The target is the bacterial recombination-associated protein RdgC.

Target sequence: MTKLLKGTITRTIFKPDKNPKNISDIRESLERFAFKKIDPMDIRDESTGWVDAIMSFDSKNYSSLMHDRFMIFALRTDKFSFSASQIRPHLEEAEHVFKIENNLDYIAAQQRKEIKEQVIKKLKMNSIPKVTITEVAWDMESNLVHLFSQSSQVVVRFTDIFEKTFEVNLETIELYDSMKQIKGTGRIEPVFGKIWSVQ

Starting nanobody, numbered sequentially along the chain: DVQLQESGGGLVQAGGSLRLSCAASGSDIGSLGVGWWRQAPGKEREFVARIFLVGIIILADSVKGRFTISIDSAENTLALQMNRLKPEDTAVYYCFARRGQEYWGQGTQVTVSS

The two are predicted to dock like this:
């Protein structure tokens, strides 16, 4: 057994409570919840949605979606995050300018909040968000969904959007149980090329 | 943190073969989604080959039947065997890995003379 199939530390396995839909319906569902880039002027600092697993900028075509019995796609999250050390110098400058322009000795709490919001918008306009892409492989024969992450934040984001996208509930499967299910439907084939049940 | 280093590029005549290698450090290569991309002068970077963690191999249509992708777990390396090379295969070839974030090598030049 190759290390690729032993990704127990790098994957989480789910069982949806419904059988998979046809390929056309799955593609349409992915497109409904497709990834959209963050508008820097938006108050949101995070966006999550589906993309092609190979072309991470593609959220429409999914030309590499079906391979043998697997549906392969990815979850993309873009996130802006600024440390206190990134914000503080710009905030200090903006507060100083505001005091001078308005002939003030101090800044009220509401005004300080508004100034900080403007500083963050400026930082967004001059920054590139962090991009995280997590691959998904949905075995259409066993109806097992492999998410290639064990990060709790990724699992939560994935579960929420997957259940909404496909109108299902996910149950997390322990590795022992998933291997038992695979053996019960056929043999595990060596990797590279295909994974299929022996008929 | 994952670091990738390519080797094996060079000049070859059309019809010839080359084998590219990519050494991974900072992680077990078997725990990464790995592959190869290439970029020809004046063109966008294009997909060549990928190994997904479920063991599925996907190759671009332009290289199917000519290129083979493999992992050597003992050496912690990814390889691309390129056979029956064509002038159109001339490009800088980049090793690629993904585990949430994406990691890229510096690239290795492959030049196929007609």
């Amino acid at each position: 057994m190759t290390k690729l199939l032993k990704g127990t530390i790098t994957r989480t396995i789910f069982k949806p409570d419904k059988n998979p839909k046809n390929i056309s319906d799955i593609r349409e569902s992915l497109e409904r919840f497709a990834f959209k880039k963050i508008d820097p002027m938006d108050i949101r600092d995070e966006s999550t949605g589906w993309v092609d697993a190979i072309m991470s900028f593609d959220s429409k075509n999914y030309s590499s979606l079906m391979h043998d019995r697997f549906m392969i796609f990815a979850l993309r999250t873009d996130k802006f995050s600024f440390s206190a050390s990134q914000i503080r110098p710009h905030l200090e400058e903006a507060e100083h300018v505001f005091k001078i322009e308005n002939n003030l000795d101090y800044i009220a709490a509401q005004q300080r909040k508004e100034i900080k919001e403007q500083v963050i918008k400026k930082l967004k306009m001059n920054s590139i968000p962090k991009v995280t892409i997590t691959e998904v492989a949905w075995d259409m024969e066993s109806n097992l969904v492999h998410l290639f992450s064990q990060s709790s934040q990724v699992v939560v984001r994935f579960t929420d959007i997957f259940e909404k996208t496909f109108e299902v509930n996910l149950e997390t499967i322990e590795l022992y149980d998933s291997m038992k299910q695979i053996k019960g439907t056929g043999r595990i084939e060596p990797v590279f090329g295909k994974i299929w049940s022996v008929q | 943190d994952v670091q990738l280093q390519e080797s094996g590029g060079g000049l070859v005549q059309a019809g010839g073969s080359l084998r590219l290698s990519c050494a991974a450090s900072g992680s077990d290569i078997g725990s990464l989604g790995v592959g190869w991309w290439r970029q020809a002068p004046g063109k966008e970077r294009e997909f060549v080959a990928r190994i997904f963690l479920v063991g599925i191999i996907i190759l671009a249509d332009s290289v199917k039947g000519r290129f083979t992708i493999s992992i050597d777990s003992a050496e912690n390396t990814l390889a691309l065997q390129m056979n029956r090379l064509k002038p159109e295969d001339t490009a800088v070839y980049y090793c690629f890995a993904r585990r949430g974030q994406e990691y890229w090598g510096q690239g290795t030049q492959v030049t196929v003379s007609s």

All structures and binding outcomes here came from a predictive model, and none was measured in an experiment.

Step 1 combined Ile57Val+Gly100Arg, in the nanobody's CDR2 and CDR3 loops, and gave a poorer predicted binder than the starting design, which remained the parent. In that parent, Ile57 made a backbone hydrogen bond to the target's His67, and Gly100 paired backbone to backbone with Ile133 in a target strand. The variant could not be placed reliably on the target, so neither mutation could be singled out.

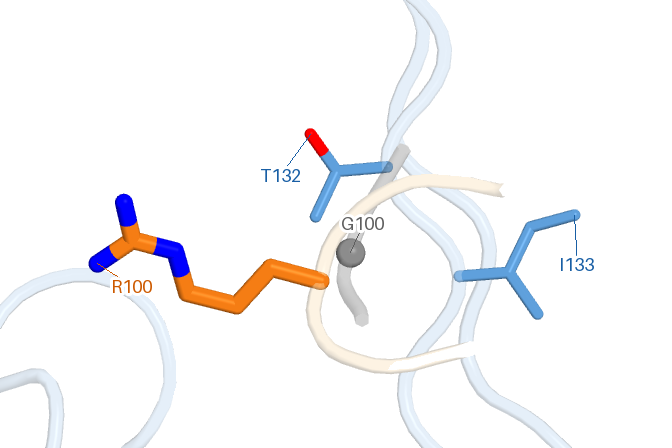
Gly100Arg is shown by the target's Thr132 and Ile133, with the old side chain gray, the new one orange and target residues blue. Throughout, dashed lines are the polar contacts of just the one model drawn; the discussion ignores those that don't recur across predictions.

Step 2, Glu102Asp in CDR3, came out ahead in the prediction and became the parent. Glu102 had grazed the target's Ser56 and Ile133. The shorter aspartate kept the negative charge but brushed only Ile133, and the nanobody's Gln101 stopped resting on the target's Lys130. These contacts did not explain the gain.

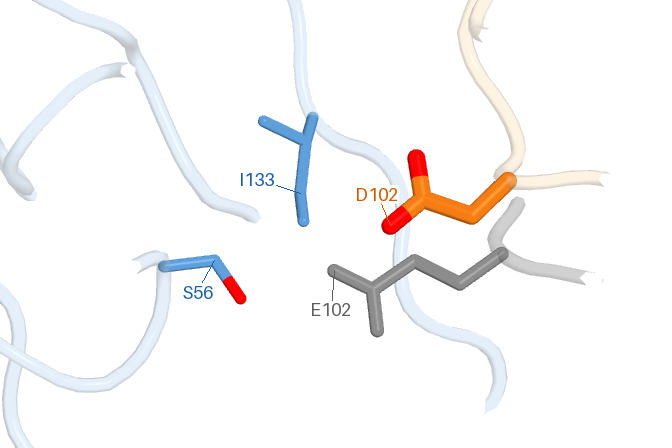
Glu102Asp is shown with the target's Ser56 and Ile133.

Step 3 tried Asp102Asn at the same position, and the result was a much poorer predicted binder. Asparagine brushed the target's Ile133 just as aspartate had, although the nanobody's pose shifted. The two side chains are nearly the same size, so the lost negative charge probably mattered, even without a visible charged partner on the target.

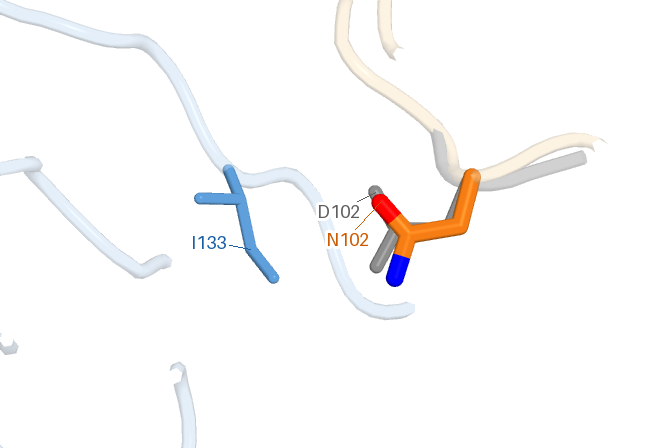
Asp102Asn is shown beside the target's Ile133.

In step 4, the CDR3 mutation Arg98Leu fell far behind the parent in the prediction. Arg98 had hydrogen-bonded to the backbone of the target's Ala53, lain against Ile133 and Glu135, and formed a salt bridge with Glu135. Leucine kept only the Ile133 contact. The nanobody moved, and new hydrogen bonds from its Arg50 and Leu53 did not compensate. The site appeared to need arginine's reach and polar tip, which a short hydrocarbon cannot supply.

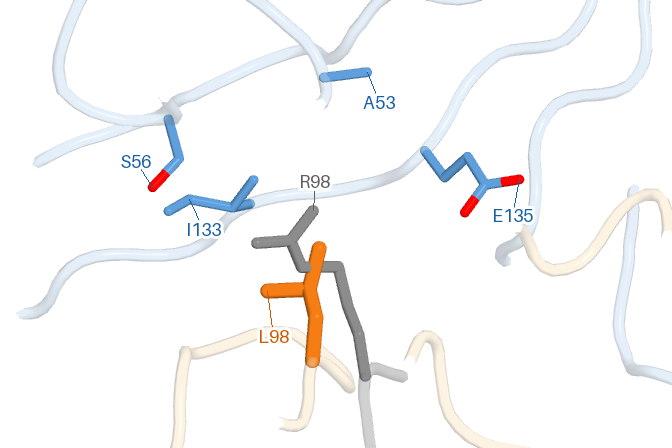
Arg98Leu is shown among the target's Ala53, Ser56, Ile133 and Glu135.

Step 5 paired Arg50Lys+Gly100Pro, in CDR2 and CDR3, and yielded a far poorer predicted binder. Lysine preserved the salt bridge from position 50 to the target's Glu135. Proline leaned on the target's Thr132 but lost the backbone bond to Ile133, and the pose changed. Proline has no amide hydrogen to donate and restricts the backbone, making it the likelier culprit, though it was not tested alone.

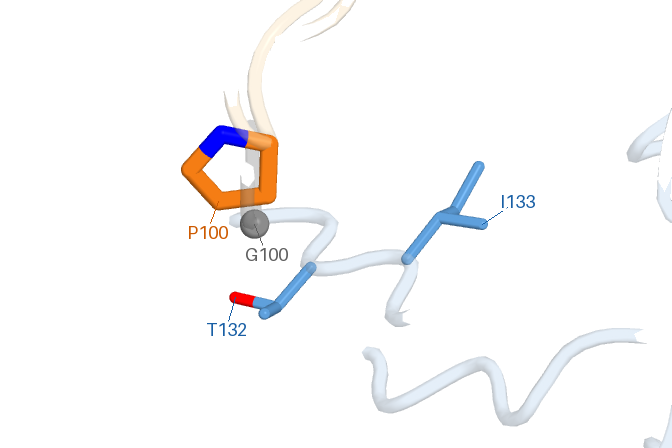
Gly100Pro is shown next to the target's Thr132 and Ile133.

With Ser31Gly+Gly100Ile, in CDR1 and CDR3, step 6 came out far behind in the prediction. Ser31 had only skimmed the target's Thr8, and glycine made no lasting contact. Ile100 retained the backbone bond to the target's Ile133, while the nanobody shifted and its Arg50 gained a hydrogen bond to the target's Ala53 backbone. Keeping the backbone pairing was evidently not enough.

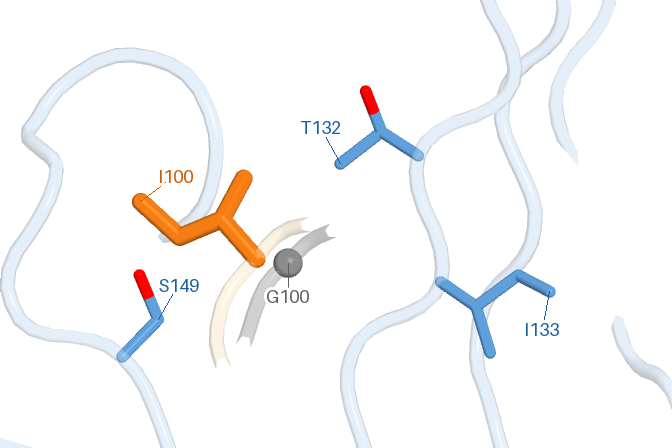
Gly100Ile is shown with the target's Thr132, Ile133 and Ser149.

Step 7 introduced Phe52Tyr+Arg98Lys, in CDR2 and CDR3, and produced a much poorer predicted binder. The parent's Phe52 nestled against the target's Ala53, Ile54, Ile72 and Glu135, a largely nonpolar patch. The variant had no dependable pose. An added hydroxyl might fit that patch badly, or lysine might fail to reproduce arginine's hydrogen bonding, but the pair could not distinguish these possibilities.

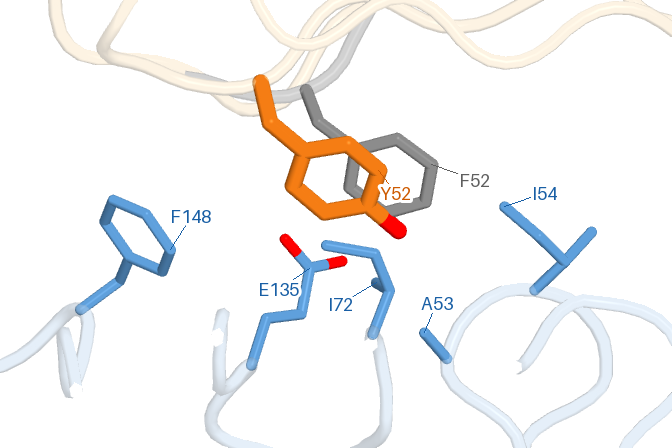
Phe52Tyr is shown amid the target's Ala53, Ile54, Ile72, Glu135 and Phe148.

Step 8, Leu59Ile+Gly100Leu in CDR2 and CDR3, trailed far behind in the prediction. Position 59 had no steady hold on the target before or after. Leu100 kept the bond to the target's Ile133 and pressed on Thr132. The pose shifted, bringing the nanobody's Ile51 and Ile71 onto the target's Trp196, while its Val54 left the target's Ala137 and its Ile56 left Ile72. Bulk at position 100 may have levered CDR2 out of its seat.

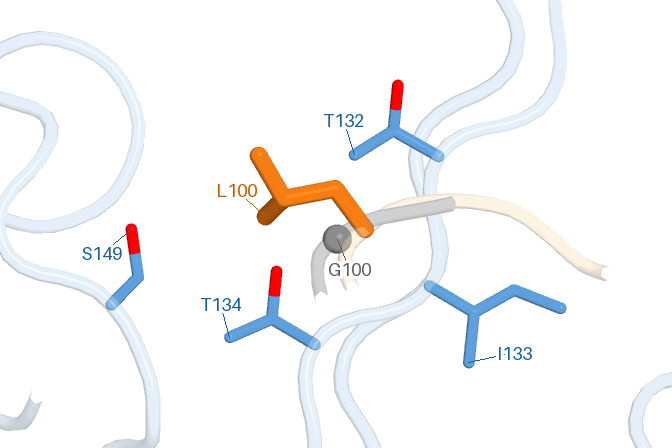
Gly100Leu is shown near the target's Thr132, Ile133, Thr134 and Ser149.

Step 9 made Ile57Ala+Gly100Ala in the same loops, giving a poorer predicted binder. In this parent, Ile57 no longer contacted the target steadily, and neither did its replacement. Ala100 maintained the backbone pairing with the target's Ile133, but the nanobody moved and its Val54, Ile56 and Ile58 each lost some packing. The setback was milder than in the leucine or isoleucine variants, consistent with limited room at position 100, although Ile57Ala could also have contributed.

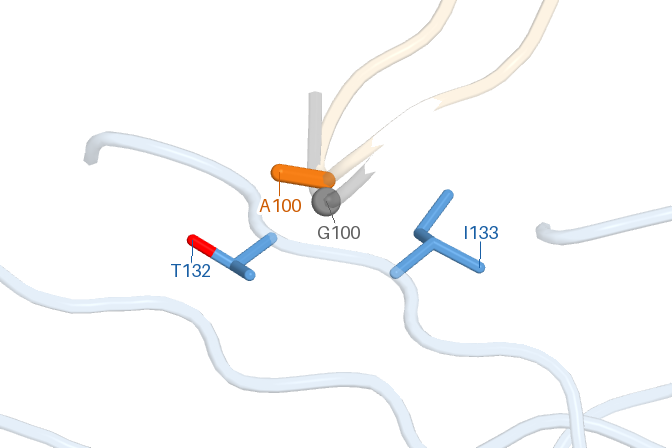
Gly100Ala is shown beside the target's Thr132 and Ile133.

Step 10 changed adjacent CDR2 residues with Phe52Val+Leu53Gly, and the variant was a far poorer predicted binder. Valine only grazed the target's Ile72, Glu135 and Phe148, in place of the ring's close packing. Leu53 had rested on the target's Phe148, whereas glycine hardly reached it or Ile9. The pose shifted and the nanobody's Val54 left the target's Ala137. Together, the smaller residues probably left this hydrophobic surface underfilled.

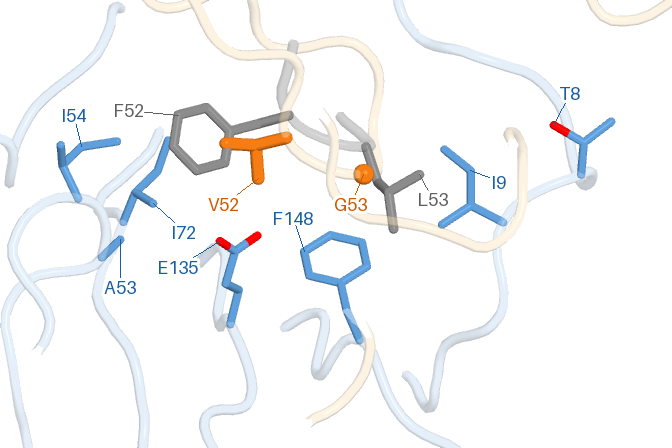
Phe52Val+Leu53Gly is shown with the target's Ile9, Ala53, Ile54, Ile72, Glu135 and Phe148.

Step 11 tested Gly100Ile alone, which came out far behind in the prediction. Isoleucine kept the backbone bond to the target's Ile133 and added packing on Thr132, yet the pose moved. This mutation was therefore sufficient for a loss like that in step 6. A large, branched side chain probably crowds a place where the two backbones approach closely.

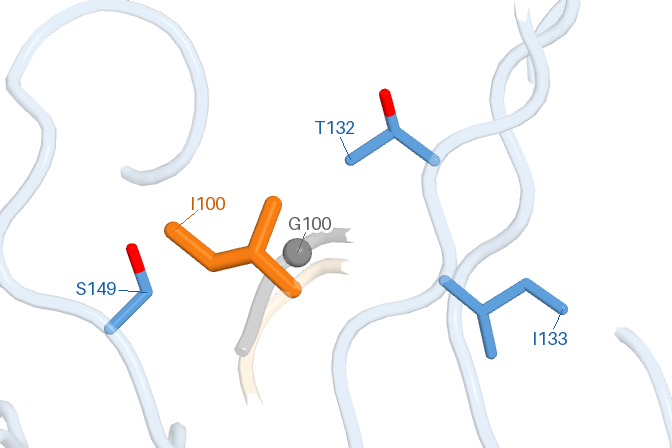
Gly100Ile is shown against the target's Thr132, Ile133 and Ser149.

In step 12, Ile51Tyr+Arg98Phe, in CDR2 and CDR3, made a much poorer predicted binder. Ile51 had lacked any stable target contact, whereas Arg98 had linked the target's Ala53, Ile133 and Glu135. No trustworthy pose emerged. Phenylalanine, like leucine, cannot supply arginine's polar interactions, a plausible cause that left the tyrosine's effect unknown.

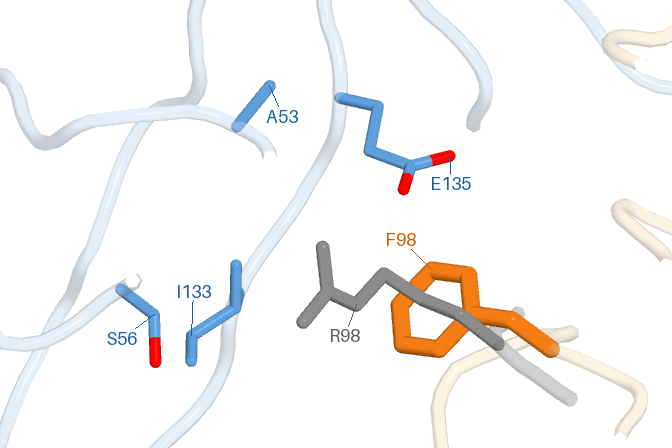
Arg98Phe is shown with the target's Ala53, Ser56, Ile133 and Glu135.

Step 13 brought together Ser31Pro+Arg98Lys, in CDR1 and CDR3, and finished far behind in the prediction. The parent's Ser31 touched the target's Thr8 only lightly, and the variant's placement was too uncertain to read new contacts. Proline may have distorted CDR1. However, both Lys98 variants had fared badly, suggesting that positive charge alone could not replace arginine's broad hydrogen-bonding group.

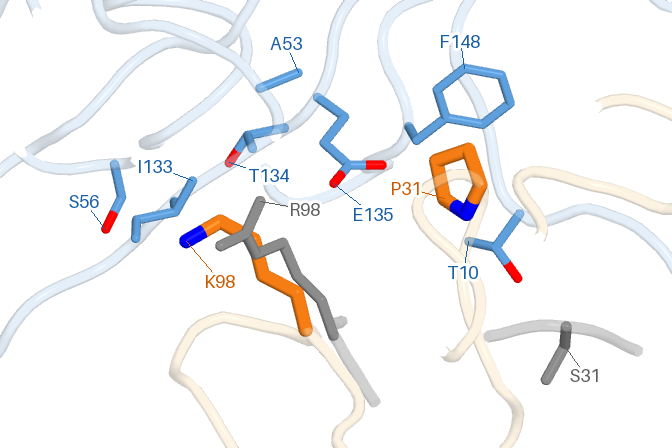
Ser31Pro+Arg98Lys is laid onto the parent's pose, near the target's Thr10, Ala53, Ile133 and Glu135.

Step 14, Ile51Arg+Ile58Tyr in CDR2, gave a better predicted binder and became the parent. Position 51 stayed without a steady target contact. Tyr58 kept isoleucine's packing on the target's Ile54 and His67 and also reached Ser64. In the adjusted pose, the nanobody's Arg50 and Leu53 gained hydrogen bonds to the target's Ala53 and Glu135, respectively, and its Phe52 met His67. Some packing by the nanobody's Phe52, Ile56 and Arg98 was lost. The broader ring plausibly covered these target loops better, though neither mutation was tested separately.

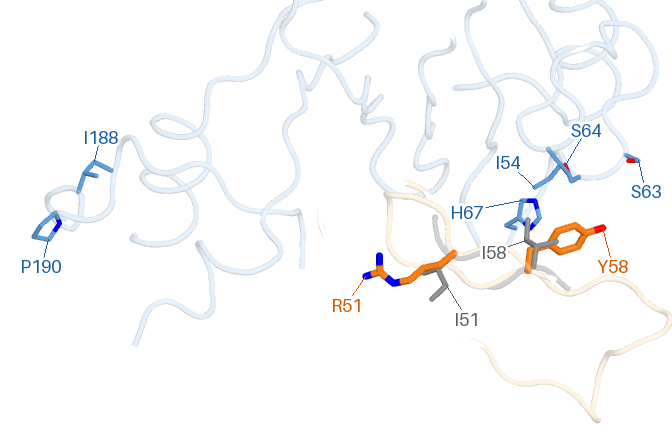
Ile51Arg+Ile58Tyr is shown with the target's Ile54, Ser63, Ser64 and His67.

Step 15 applied Arg50His+Asp102Glu, in CDR2 and CDR3, and came out ahead in the prediction, so both mutations were carried forward. His50 gave up arginine's bonds to the target's Ala53 and Glu135 and instead lay against Ile54. The restored Glu102 now hydrogen-bonded to the target's Ser56 and packed on Ile133, both of which aspartate had merely brushed. The nanobody's Phe52 and Ile56 regained the target's Ala53 and Ile72, respectively. A closer fit may have outweighed the lost salt bridge. Credit belonged to the pair, but the contrast with step 2 suggested that the best acid length depended on the surrounding residues.

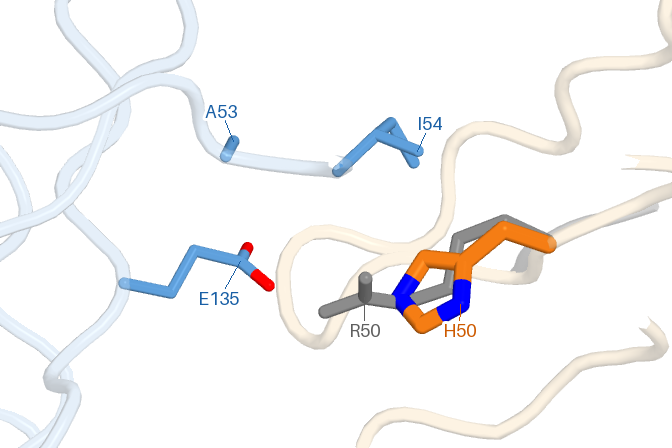
Arg50His is shown with the target's Ala53, Ile54 and Glu135.

Step 16, Gly100Ser in CDR3, came out about level in the prediction, and the parent was kept. Serine preserved the backbone bond to the target's Ile133 and added no new contact. Glycine was thus not essential in this parent, which seemed to have room for a small polar side chain.

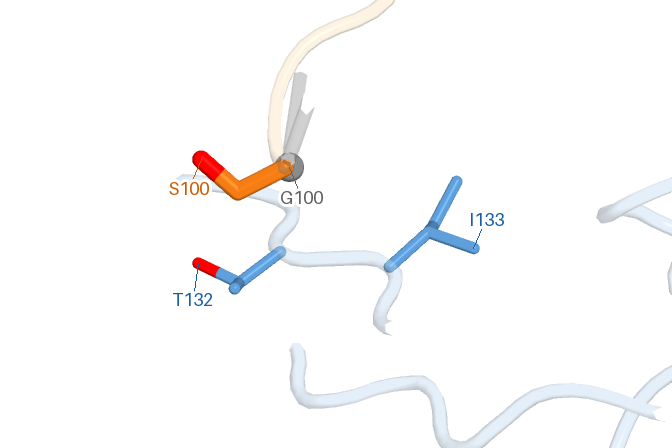
Gly100Ser is shown next to the target's Thr132 and Ile133.

Step 17 combined Phe52Ala+Tyr58Gln in CDR2 and was a far poorer predicted binder. Alanine lost the ring's packing on the target's Ala53, Ile54 and His67 and scarcely reached Ile72 and Glu135. Gln58 still lay on the target's Ile54 and His67, and added hydrogen bonds to His67 and the Ser64 backbone. The nanobody's Val54 lost its backbone bond to the target's Glu135. As in step 10, shrinking Phe52 was a likely cause, and the new polar contacts did not rescue the pair.

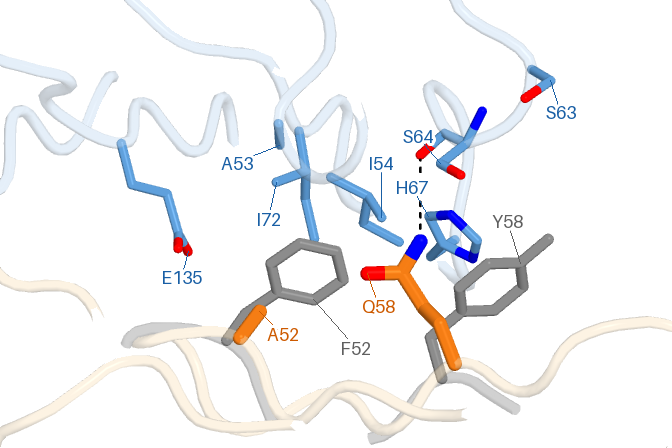
Phe52Ala+Tyr58Gln is shown with the target's Ala53, Ile54, Ser64, His67, Ile72 and Glu135.

The best design overall came from step 15 and differed from the start by Arg50His+Ile51Arg+Ile58Tyr, with position 102 back at glutamate. It was a far better predicted binder than the starting nanobody, and its interface was modelled with confidence.

Final sequence: DVQLQESGGGLVQAGGSLRLSCAASGSDIGSLGVGWWRQAPGKEREFVAHRFLVGIIYLADSVKGRFTISIDSAENTLALQMNRLKPEDTAVYYCFARRGQEYWGQGTQVTVSS

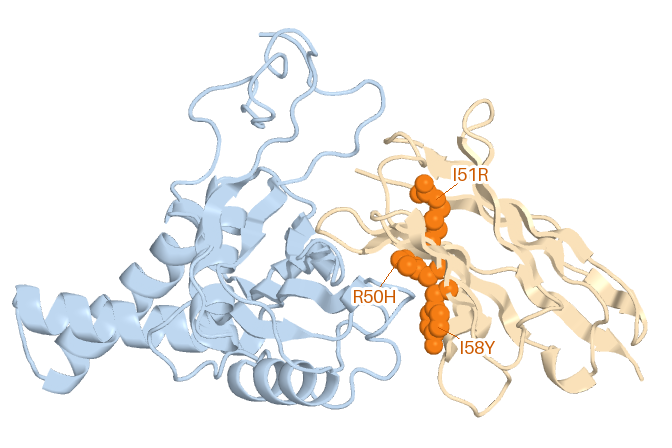
The final complex is shown with the target pale blue, the nanobody pale orange and the side chains that differ from the start as orange spheres.

For this target, the predictions favor a binder that covers a hydrophobic surface with CDR2 and the neighboring framework. The nanobody's Trp37, Phe47, His50, Phe52 and Tyr58 gathered around the target's Ile54, while its Leu53, Val54 and Ile56 spread over Ile9, Phe70, Ile72, Ala137 and Phe148. Phenylalanine at 52 and substantial nonpolar neighbors look worth keeping. Tyrosine at 58 and histidine at 50 also appear suitable, though each arrived with another mutation.

In CDR3, the predictions favor arginine at 98 to bond with the target's Ala53 backbone, glycine or serine at 100 to pair with Ile133, and an acid at 102, finally a glutamate reaching Ser56. Salt bridges to the target's Glu135 appear dispensable, since the final design engaged it through packing and the backbone hydrogen bonds of nanobody residues 53 and 54. The changes to avoid, on this computed evidence, are replacing Arg98, shrinking Phe52, neutralizing position 102, and putting proline or a bulky side chain at position 100.